The target is the bacterial cellobiose-specific phosphotransferase enzyme IIB component.

Target sequence: MKKILLVCAAGMSTSMLVKRMIDHANAISLEVNISALAIAEAKGKIKNNEVDVVLLGPQVRFQKPEIEAVAQGKMPVAVIEMKDYGTMNGQAVLEFAMKLLQE

Starting minibinder sequence: SPKLKEYDEIVKSDANVDQFLNDMKDILKMAKKEVSRKDFLEIIDNYMRIAKLLKAHPKMSKKSMKDVKKFEKILKKLQ

In silico complex, binder last:
Amino acid sequence: MKKILLVCAAGMSTSMLVKRMIDHANAISLEVNISALAIAEAKGKIKNNEVDVVLLGPQVRFQKPEIEAVAQGKMPVAVIEMKDYGTMNGQAVLEFAMKLLQE
Amino acid sequence: SPKLKEYDEIVKSDANVDQFLNDMKDILKMAKKEVSRKDFLEIIDNYMRIAKLLKAHPKMSKKSMKDVKKFEKILKKLQ
């Protein structure tokens, strides 16, 4: 089962996006684990290779080099498009994660 | 309704509503500088729908209702 981690500044909007991603995964019978953490907690999971893809909220996009340094190429790290994050588009963000996992 | 249930956690407290509104304001600030006018208006349209659902939520406090109405006025000015 693939593990998708969203890294955010914390907030209710990220929680709603995660729920909408989960709802879409369930609707298409896709078995994935989707979670969100603030950057400090996320670094531990990334360093320990506990997740398969890391999605950064646009609010933390400037910390991508720091997260990539922790990941050391073990999993893809990418920034969620502002439009998809802003509209809380769970389908689009899940599809983005799955595309990265296929690489 | 199922759409209103999606906001149950947000409306549990004034602090949660406050945090949610601030999240959306932060996104609007960044999006105004970074995305096309078309995408910006799409985000605004989505936030107008959210404001409408929050105002319709039976557990919305009077304080949070006032804050959502202020946010809605901001959205209308940005259109």

Every structure and every effect on binding described here is a computational prediction, not a measurement.

## Candidate 1: D39S

The first substitution replaces binder Asp39, which rests against target Lys83 from helix 3. Predicted binding holds, and the starting design remains the reference, the best design so far. Ser39 still meets the lysine, which suggests that a small neutral side chain can stand in for the acid here.

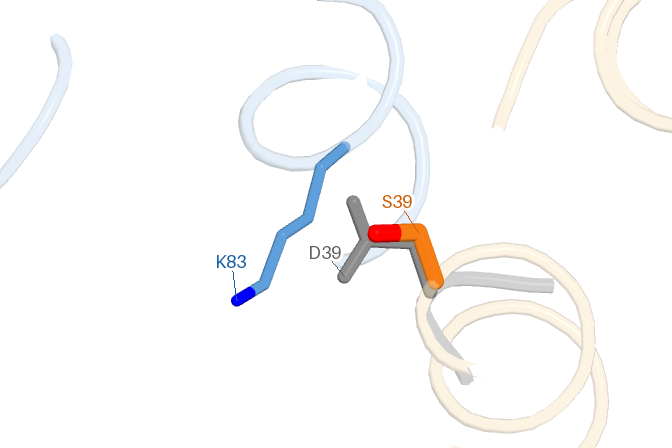
D39S beside target Lys83, with the old side chain in gray, the new one in orange and the target in blue. Dashes in these pictures mark polar contacts in a single prediction; some don't hold up in repeat predictions, and the text doesn't count them.

## Candidate 2: I27F

In helix 2, binder Ile27 lies against target Tyr85 and Gly86. The I27F variant is predicted to bind better and becomes the reference. Phe27 keeps both contacts and adds target Met82, so the broad aromatic ring probably covers this largely nonpolar surface more fully than isoleucine does.

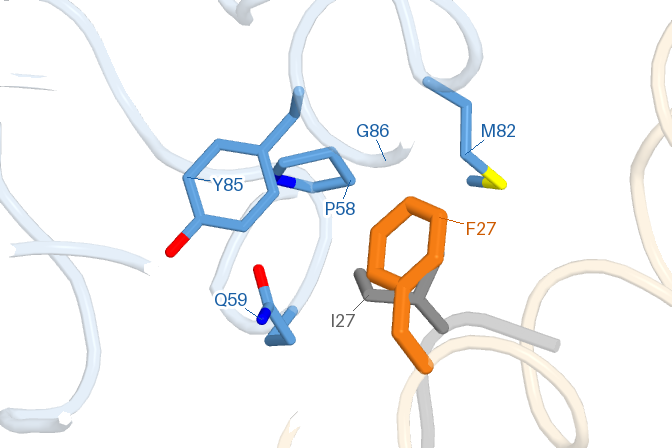
I27F with target Pro58, Gln59, Met82, Tyr85 and Gly86.

## Candidate 3: D23Q and F27T

Binder Asp23, in helix 2, hydrogen-bonds to the backbone of target Met12 and Ser13 and to the serine side chain, while Phe27 covers target Met82, Tyr85 and Gly86. Changing both leaves predicted affinity about the same, and the reference stands. Thr27 only grazes the target, whereas Gln23 extends the hydrogen bonding to the backbone of target Ala10. A gain at one position may offset a loss at the other, although neither is isolated.

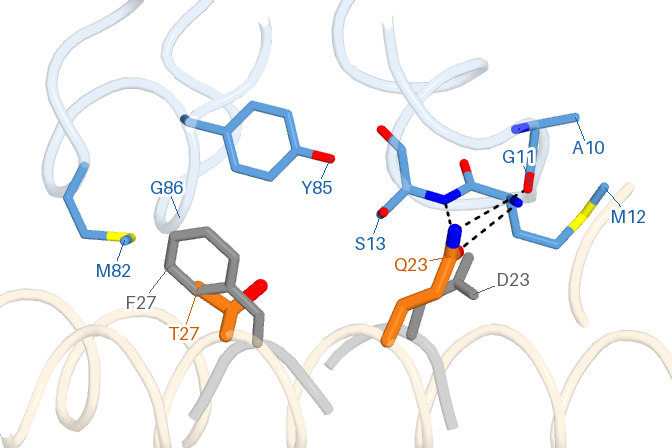
D23Q and F27T with target Ala10 to Ser13, Met82, Tyr85 and Gly86.

## Candidate 4: F20H

Phe20, in binder helix 2, contacts target Met12, Ser13 and Met88. What F20H does to modelled binding is leave it much as it is, and the substitution is not retained. His20 keeps only the Met12 contact, so the fuller reach of phenylalanine seems dispensable, or is made up for by small shifts elsewhere.

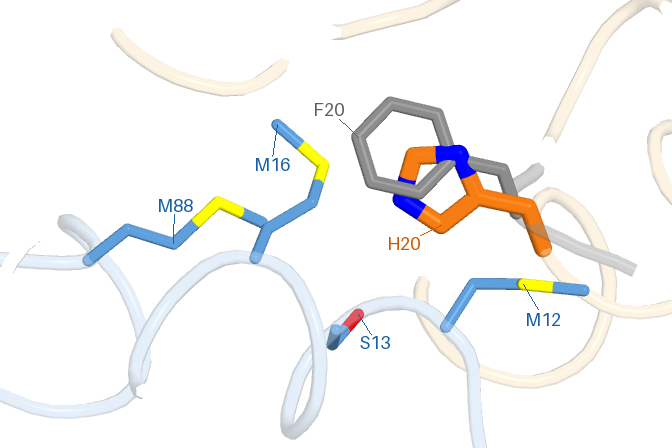
F20H with target Met12, Ser13, Met16 and Met88.

## Candidate 5: F27I and Y47F

This candidate returns binder Phe27, on the target's Met82 patch, to isoleucine and removes the hydroxyl of Tyr47, a helix 3 residue that hydrogen-bonds to the backbone of target Gly86. As far as predicted binding goes, the pair is detrimental. Ile27 keeps only target Tyr85, and Phe47, unable to make the hydrogen bond, merely brushes target Gly86 and Met88. Given candidate 2, losing the ring at position 27 could be explanation enough, leaving the value of the hydroxyl uncertain.

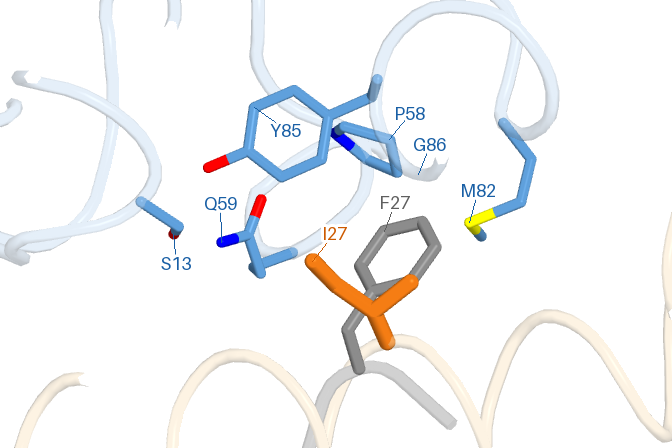
F27I with target Ser13, Pro58, Gln59, Met82, Tyr85 and Gly86.

## Candidate 6: Y7Q and A31M

Binder Tyr7, in helix 1, leans on target Met16 and hydrogen-bonds to target Arg20, while Ala31, in helix 2, only just reaches target Met82. When both are replaced, computed binding worsens greatly. Neither Gln7 nor Met31 holds a stable contact with the target. Loss of the tyrosine's interactions is a plausible cause, but a long methionine in place of alanine may also disturb the binder's own packing.

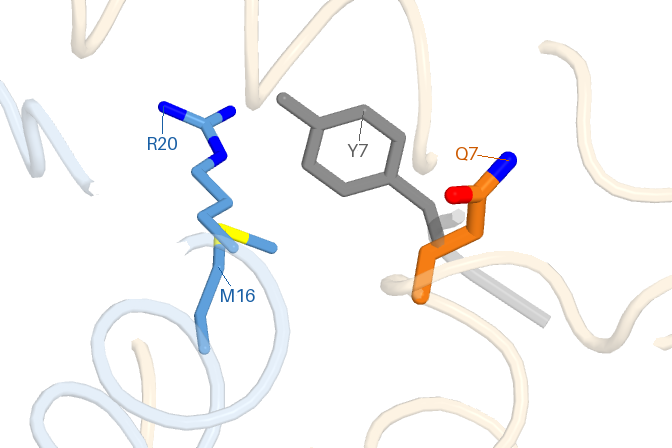
Y7Q with target Met16 and Arg20.

## Candidate 7: E9T and I43N

Both binder residues make only light contact, Glu9 in helix 1 with target Met12, and Ile43 in helix 3 with target Lys83, Gly86 and Thr87. The double variant is predicted to bind far worse. It cannot be placed reliably on the target, so no new contacts are available to explain the result. Threonine and asparagine are both relatively poor helix formers, and a polar residue at position 43 might also undermine the binder's fold.

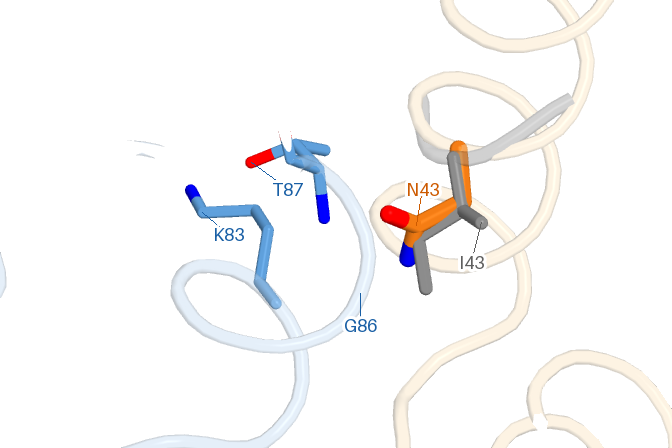
I43N, with the variant laid onto the reference pose, beside target Lys83, Gly86 and Thr87.

## Candidate 8: D26E

Asp26, in binder helix 2, has no persistent contact with the target. The D26E change does not appreciably alter predicted affinity and is not carried forward. Glu26 likewise finds no partner, consistent with a conservative exchange outside the interface.

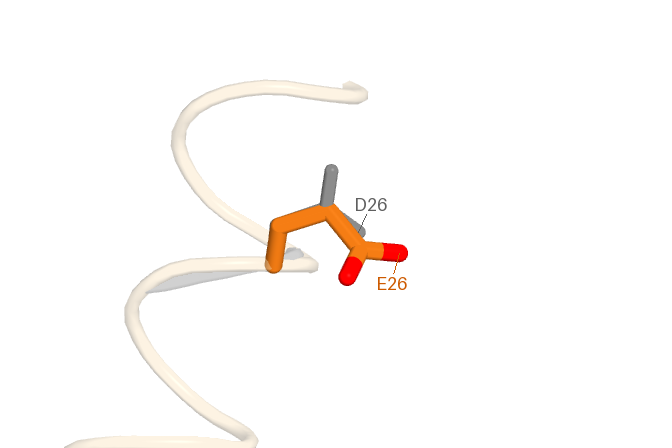
D26E, with no target residue near enough to be drawn.

## Candidate 9: F27I and E42L

Binder Phe27, on the target's Met82 patch, again becomes isoleucine, while leucine replaces Glu42, a helix 3 residue that forms a salt bridge with target Lys83. Together they leave modelled binding about as it is, and the reference is unchanged. Ile27 meets target Gln59, Met82 and Tyr85, and Leu42 skims target Thr87. Since isoleucine alone fares worse than phenylalanine, Leu42 may be compensating, though its sparse contacts do not show how.

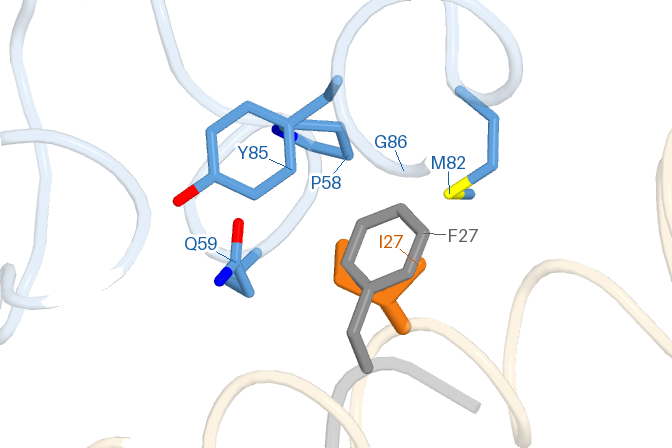
F27I with target Pro58, Gln59, Met82, Tyr85 and Gly86.

## Candidate 10: D39Y

In the current reference, binder Asp39 forms a salt bridge with target Lys83 and lies near the like charge of target Glu81. For predicted binding, D39Y is detrimental. Tyr39 still touches the lysine, but the salt bridge is gone, as is the one from binder Glu42. Because serine is tolerated here in the starting design, the bulk of tyrosine may matter more than the missing charge.

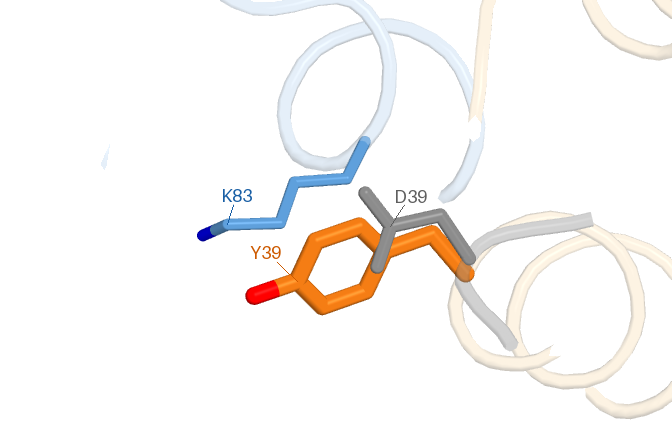
D39Y beside target Lys83.

## Candidate 11: E6L and F27S

Binder Glu6, in helix 1, lies against target Met16 and pairs with the charge of target Arg20, and Phe27 covers the patch around target Met82. With both substituted, predicted binding worsens sharply. Leu6 contacts target Met16 and Lys19 but cannot form the salt bridge, and Ser27 scarcely reaches target Met82 and Tyr85. Weakening two separate parts of the interface at once probably accounts for the size of the loss.

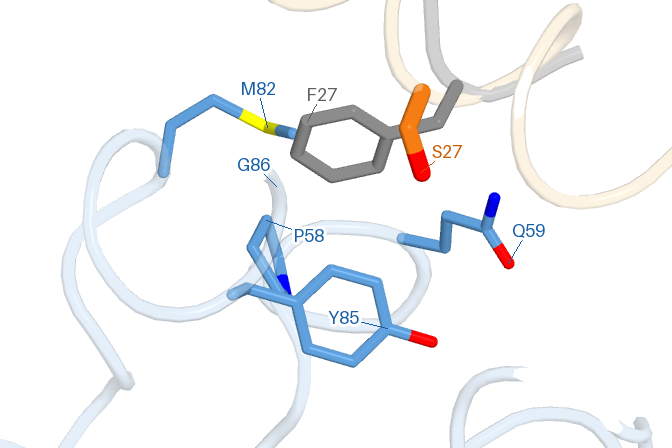
F27S with target Pro58, Gln59, Met82, Tyr85 and Gly86.

## Candidate 12: Y7W and N16W

Tryptophan replaces both binder Tyr7, which engages target Met16 and Arg20, and Asn16, which touches target Met12 from helix 2. This variant is expected to bind worse. Trp7 keeps the Met16 contact without the hydrogen bond to Arg20, Trp16 makes only glancing contact with Met12, and binder Asp23 loses part of its hold on target Ser13. One or both indoles may fit this surface poorly.

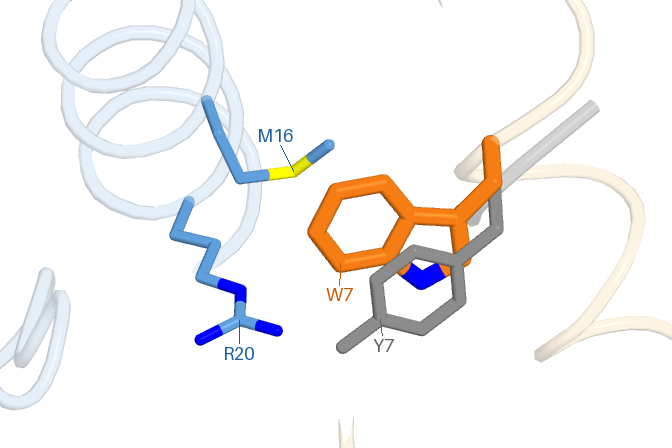
Y7W with target Met16 and Arg20.

## Candidate 13: N16I and V35W

Binder Asn16 touches target Met12, and Val35, in the loop between helices 2 and 3, touches target Met82. The combined change greatly decreases predicted affinity. Ile16 preserves its contact and Trp35 reaches both Met82 and Lys83 of the target, while binder Asp39 no longer rests against that lysine. The large ring may crowd its neighbours, but the contacts do not clearly explain so great a loss or assign it to either substitution.

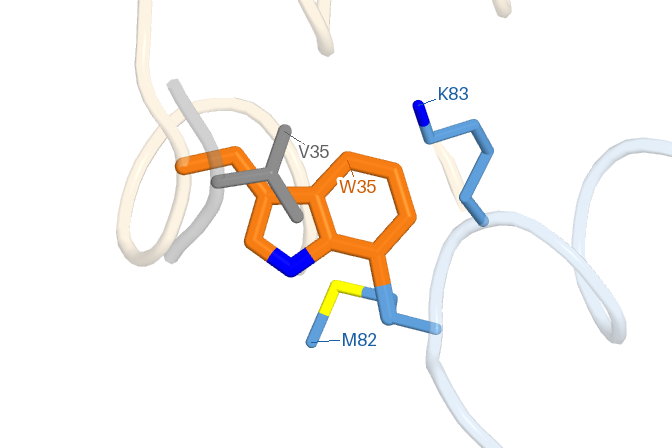
V35W with target Met82 and Lys83.

## Candidate 14: E9Y and D18K

Binder Glu9 lies at the margin of target Met12, and Asp18, in helix 2, makes no lasting target contact. What the two substitutions do to predicted binding is strengthen it, and both join Phe27 in the new reference. Tyr9 settles against Met12, while Lys18 stays clear of the target. An aromatic ring suits a methionine neighbour and may explain the gain, although the shift in the binder's charge could also contribute.

Binder Asp23 loses its hydrogen bond to the side chain of target Ser13 here, as it does in candidates 6, 12 and 13, so that loss alone is unlikely to explain their outcomes.

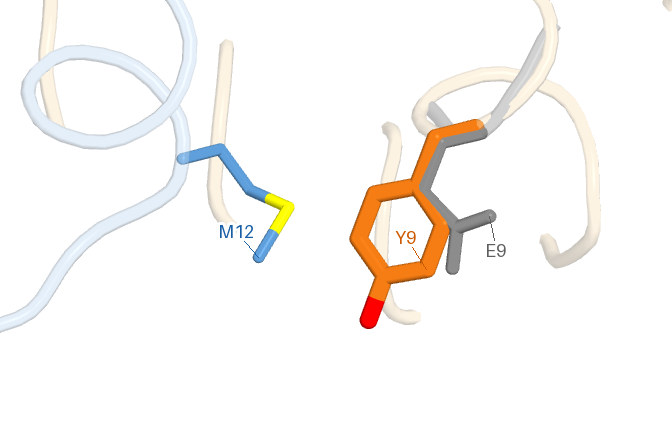
E9Y beside target Met12.

## Candidate 15: D23E and E42L

Binder Asp23 hydrogen-bonds to the backbone of target Met12 and Ser13, and Glu42 pairs with target Lys83. In terms of computed binding, replacing both is beneficial, and this candidate becomes the reference. Glu23 bonds to the backbone of target Gly11, Met12 and Ser13 and regains the serine side chain, while Leu42 lies against Lys83. Binder Tyr9 also gains hydrogen bonds to the backbone of target Met12 and Met16.

The longer acid probably reaches further into the start of this target helix, where free backbone amides suit a carboxylate. Candidate 9 hints that leucine helps too, so neither takes sole credit. The gain comes despite the loss of the salt bridges to target Lys83 and of binder Tyr47's contacts with target Gly86.

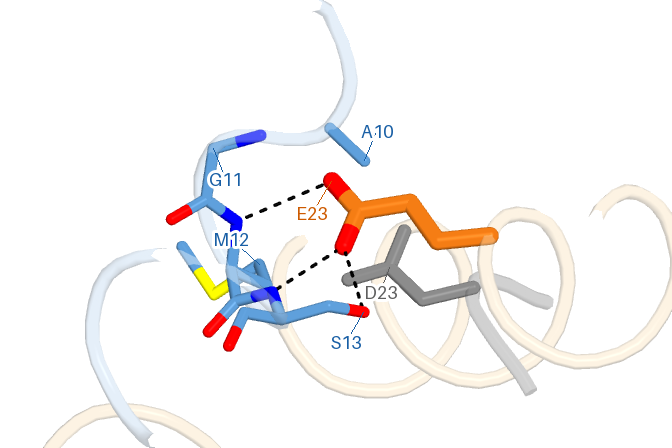
D23E with target Ala10, Gly11, Met12 and Ser13.

## Candidate 16: N16K

Lysine replaces binder Asn16, which still adjoins target Met12. Predicted binding holds, and the reference is kept. Lys16 makes the same contact, presumably through its aliphatic stem, suggesting that the asparagine amide is not required.

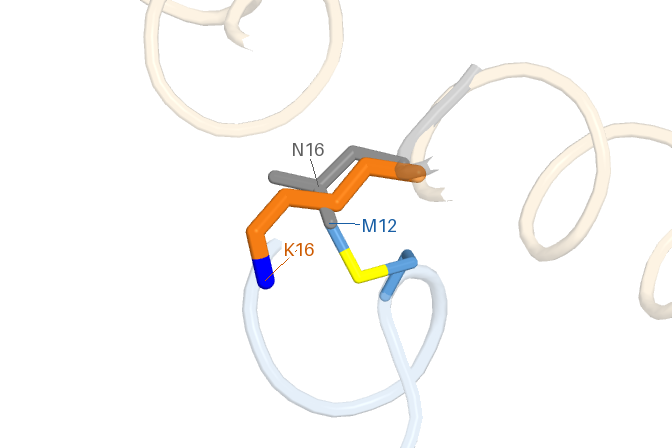
N16K beside target Met12.

## The resulting design

The best design overall is candidate 15, which carries E9Y, D18K, D23E, I27F and E42L. It is predicted to bind far better than the start, and its interface is modelled with confidence.

Final sequence: SPKLKEYDYIVKSDANVKQFLNEMKDFLKMAKKEVSRKDFLLIIDNYMRIAKLLKAHPKMSKKSMKDVKKFEKILKKLQ

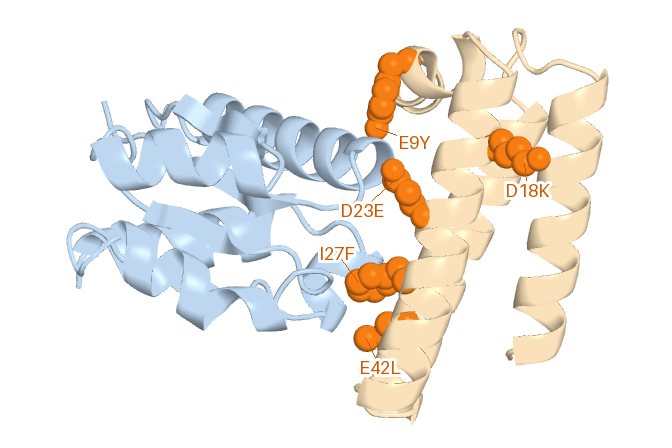
The final complex, with the target in pale blue, the binder in pale orange and the side chains that differ from the start as orange spheres.

The predictions favor a binder that covers the target's methionines with nonpolar side chains and places polar partners beside them. The clearest preference is for phenylalanine at binder position 27, which in the final design spans target Pro58, Gln59, Met82, Tyr85 and Gly86. Binder Met30 and Val35 extend this cover, and Glu34 pairs with target Arg61.

Along the target helix bearing Met12 and Met16, the favored binder residues are glutamate at position 23 for the exposed backbone, tyrosines at 7 and 9 for packing and hydrogen bonding, and glutamate at 6 opposite target Arg20. On binder helix 3, the predictions favor leucine at 42 and isoleucine at 43, against target Lys83 and Gly86 respectively. These preferences come from paired substitutions and are less certain individually. Binder positions 16, 20 and 26 are more forgiving, accepting lysine, histidine and glutamate respectively.

The predictions disfavor tyrosine at binder position 39 and a smaller residue at 27 without compensation elsewhere. With the same caution about pairs, they also argue against replacing Glu6 or Tyr7, making position 43 polar, and adding bulk at 31 or 35 beside target Met82.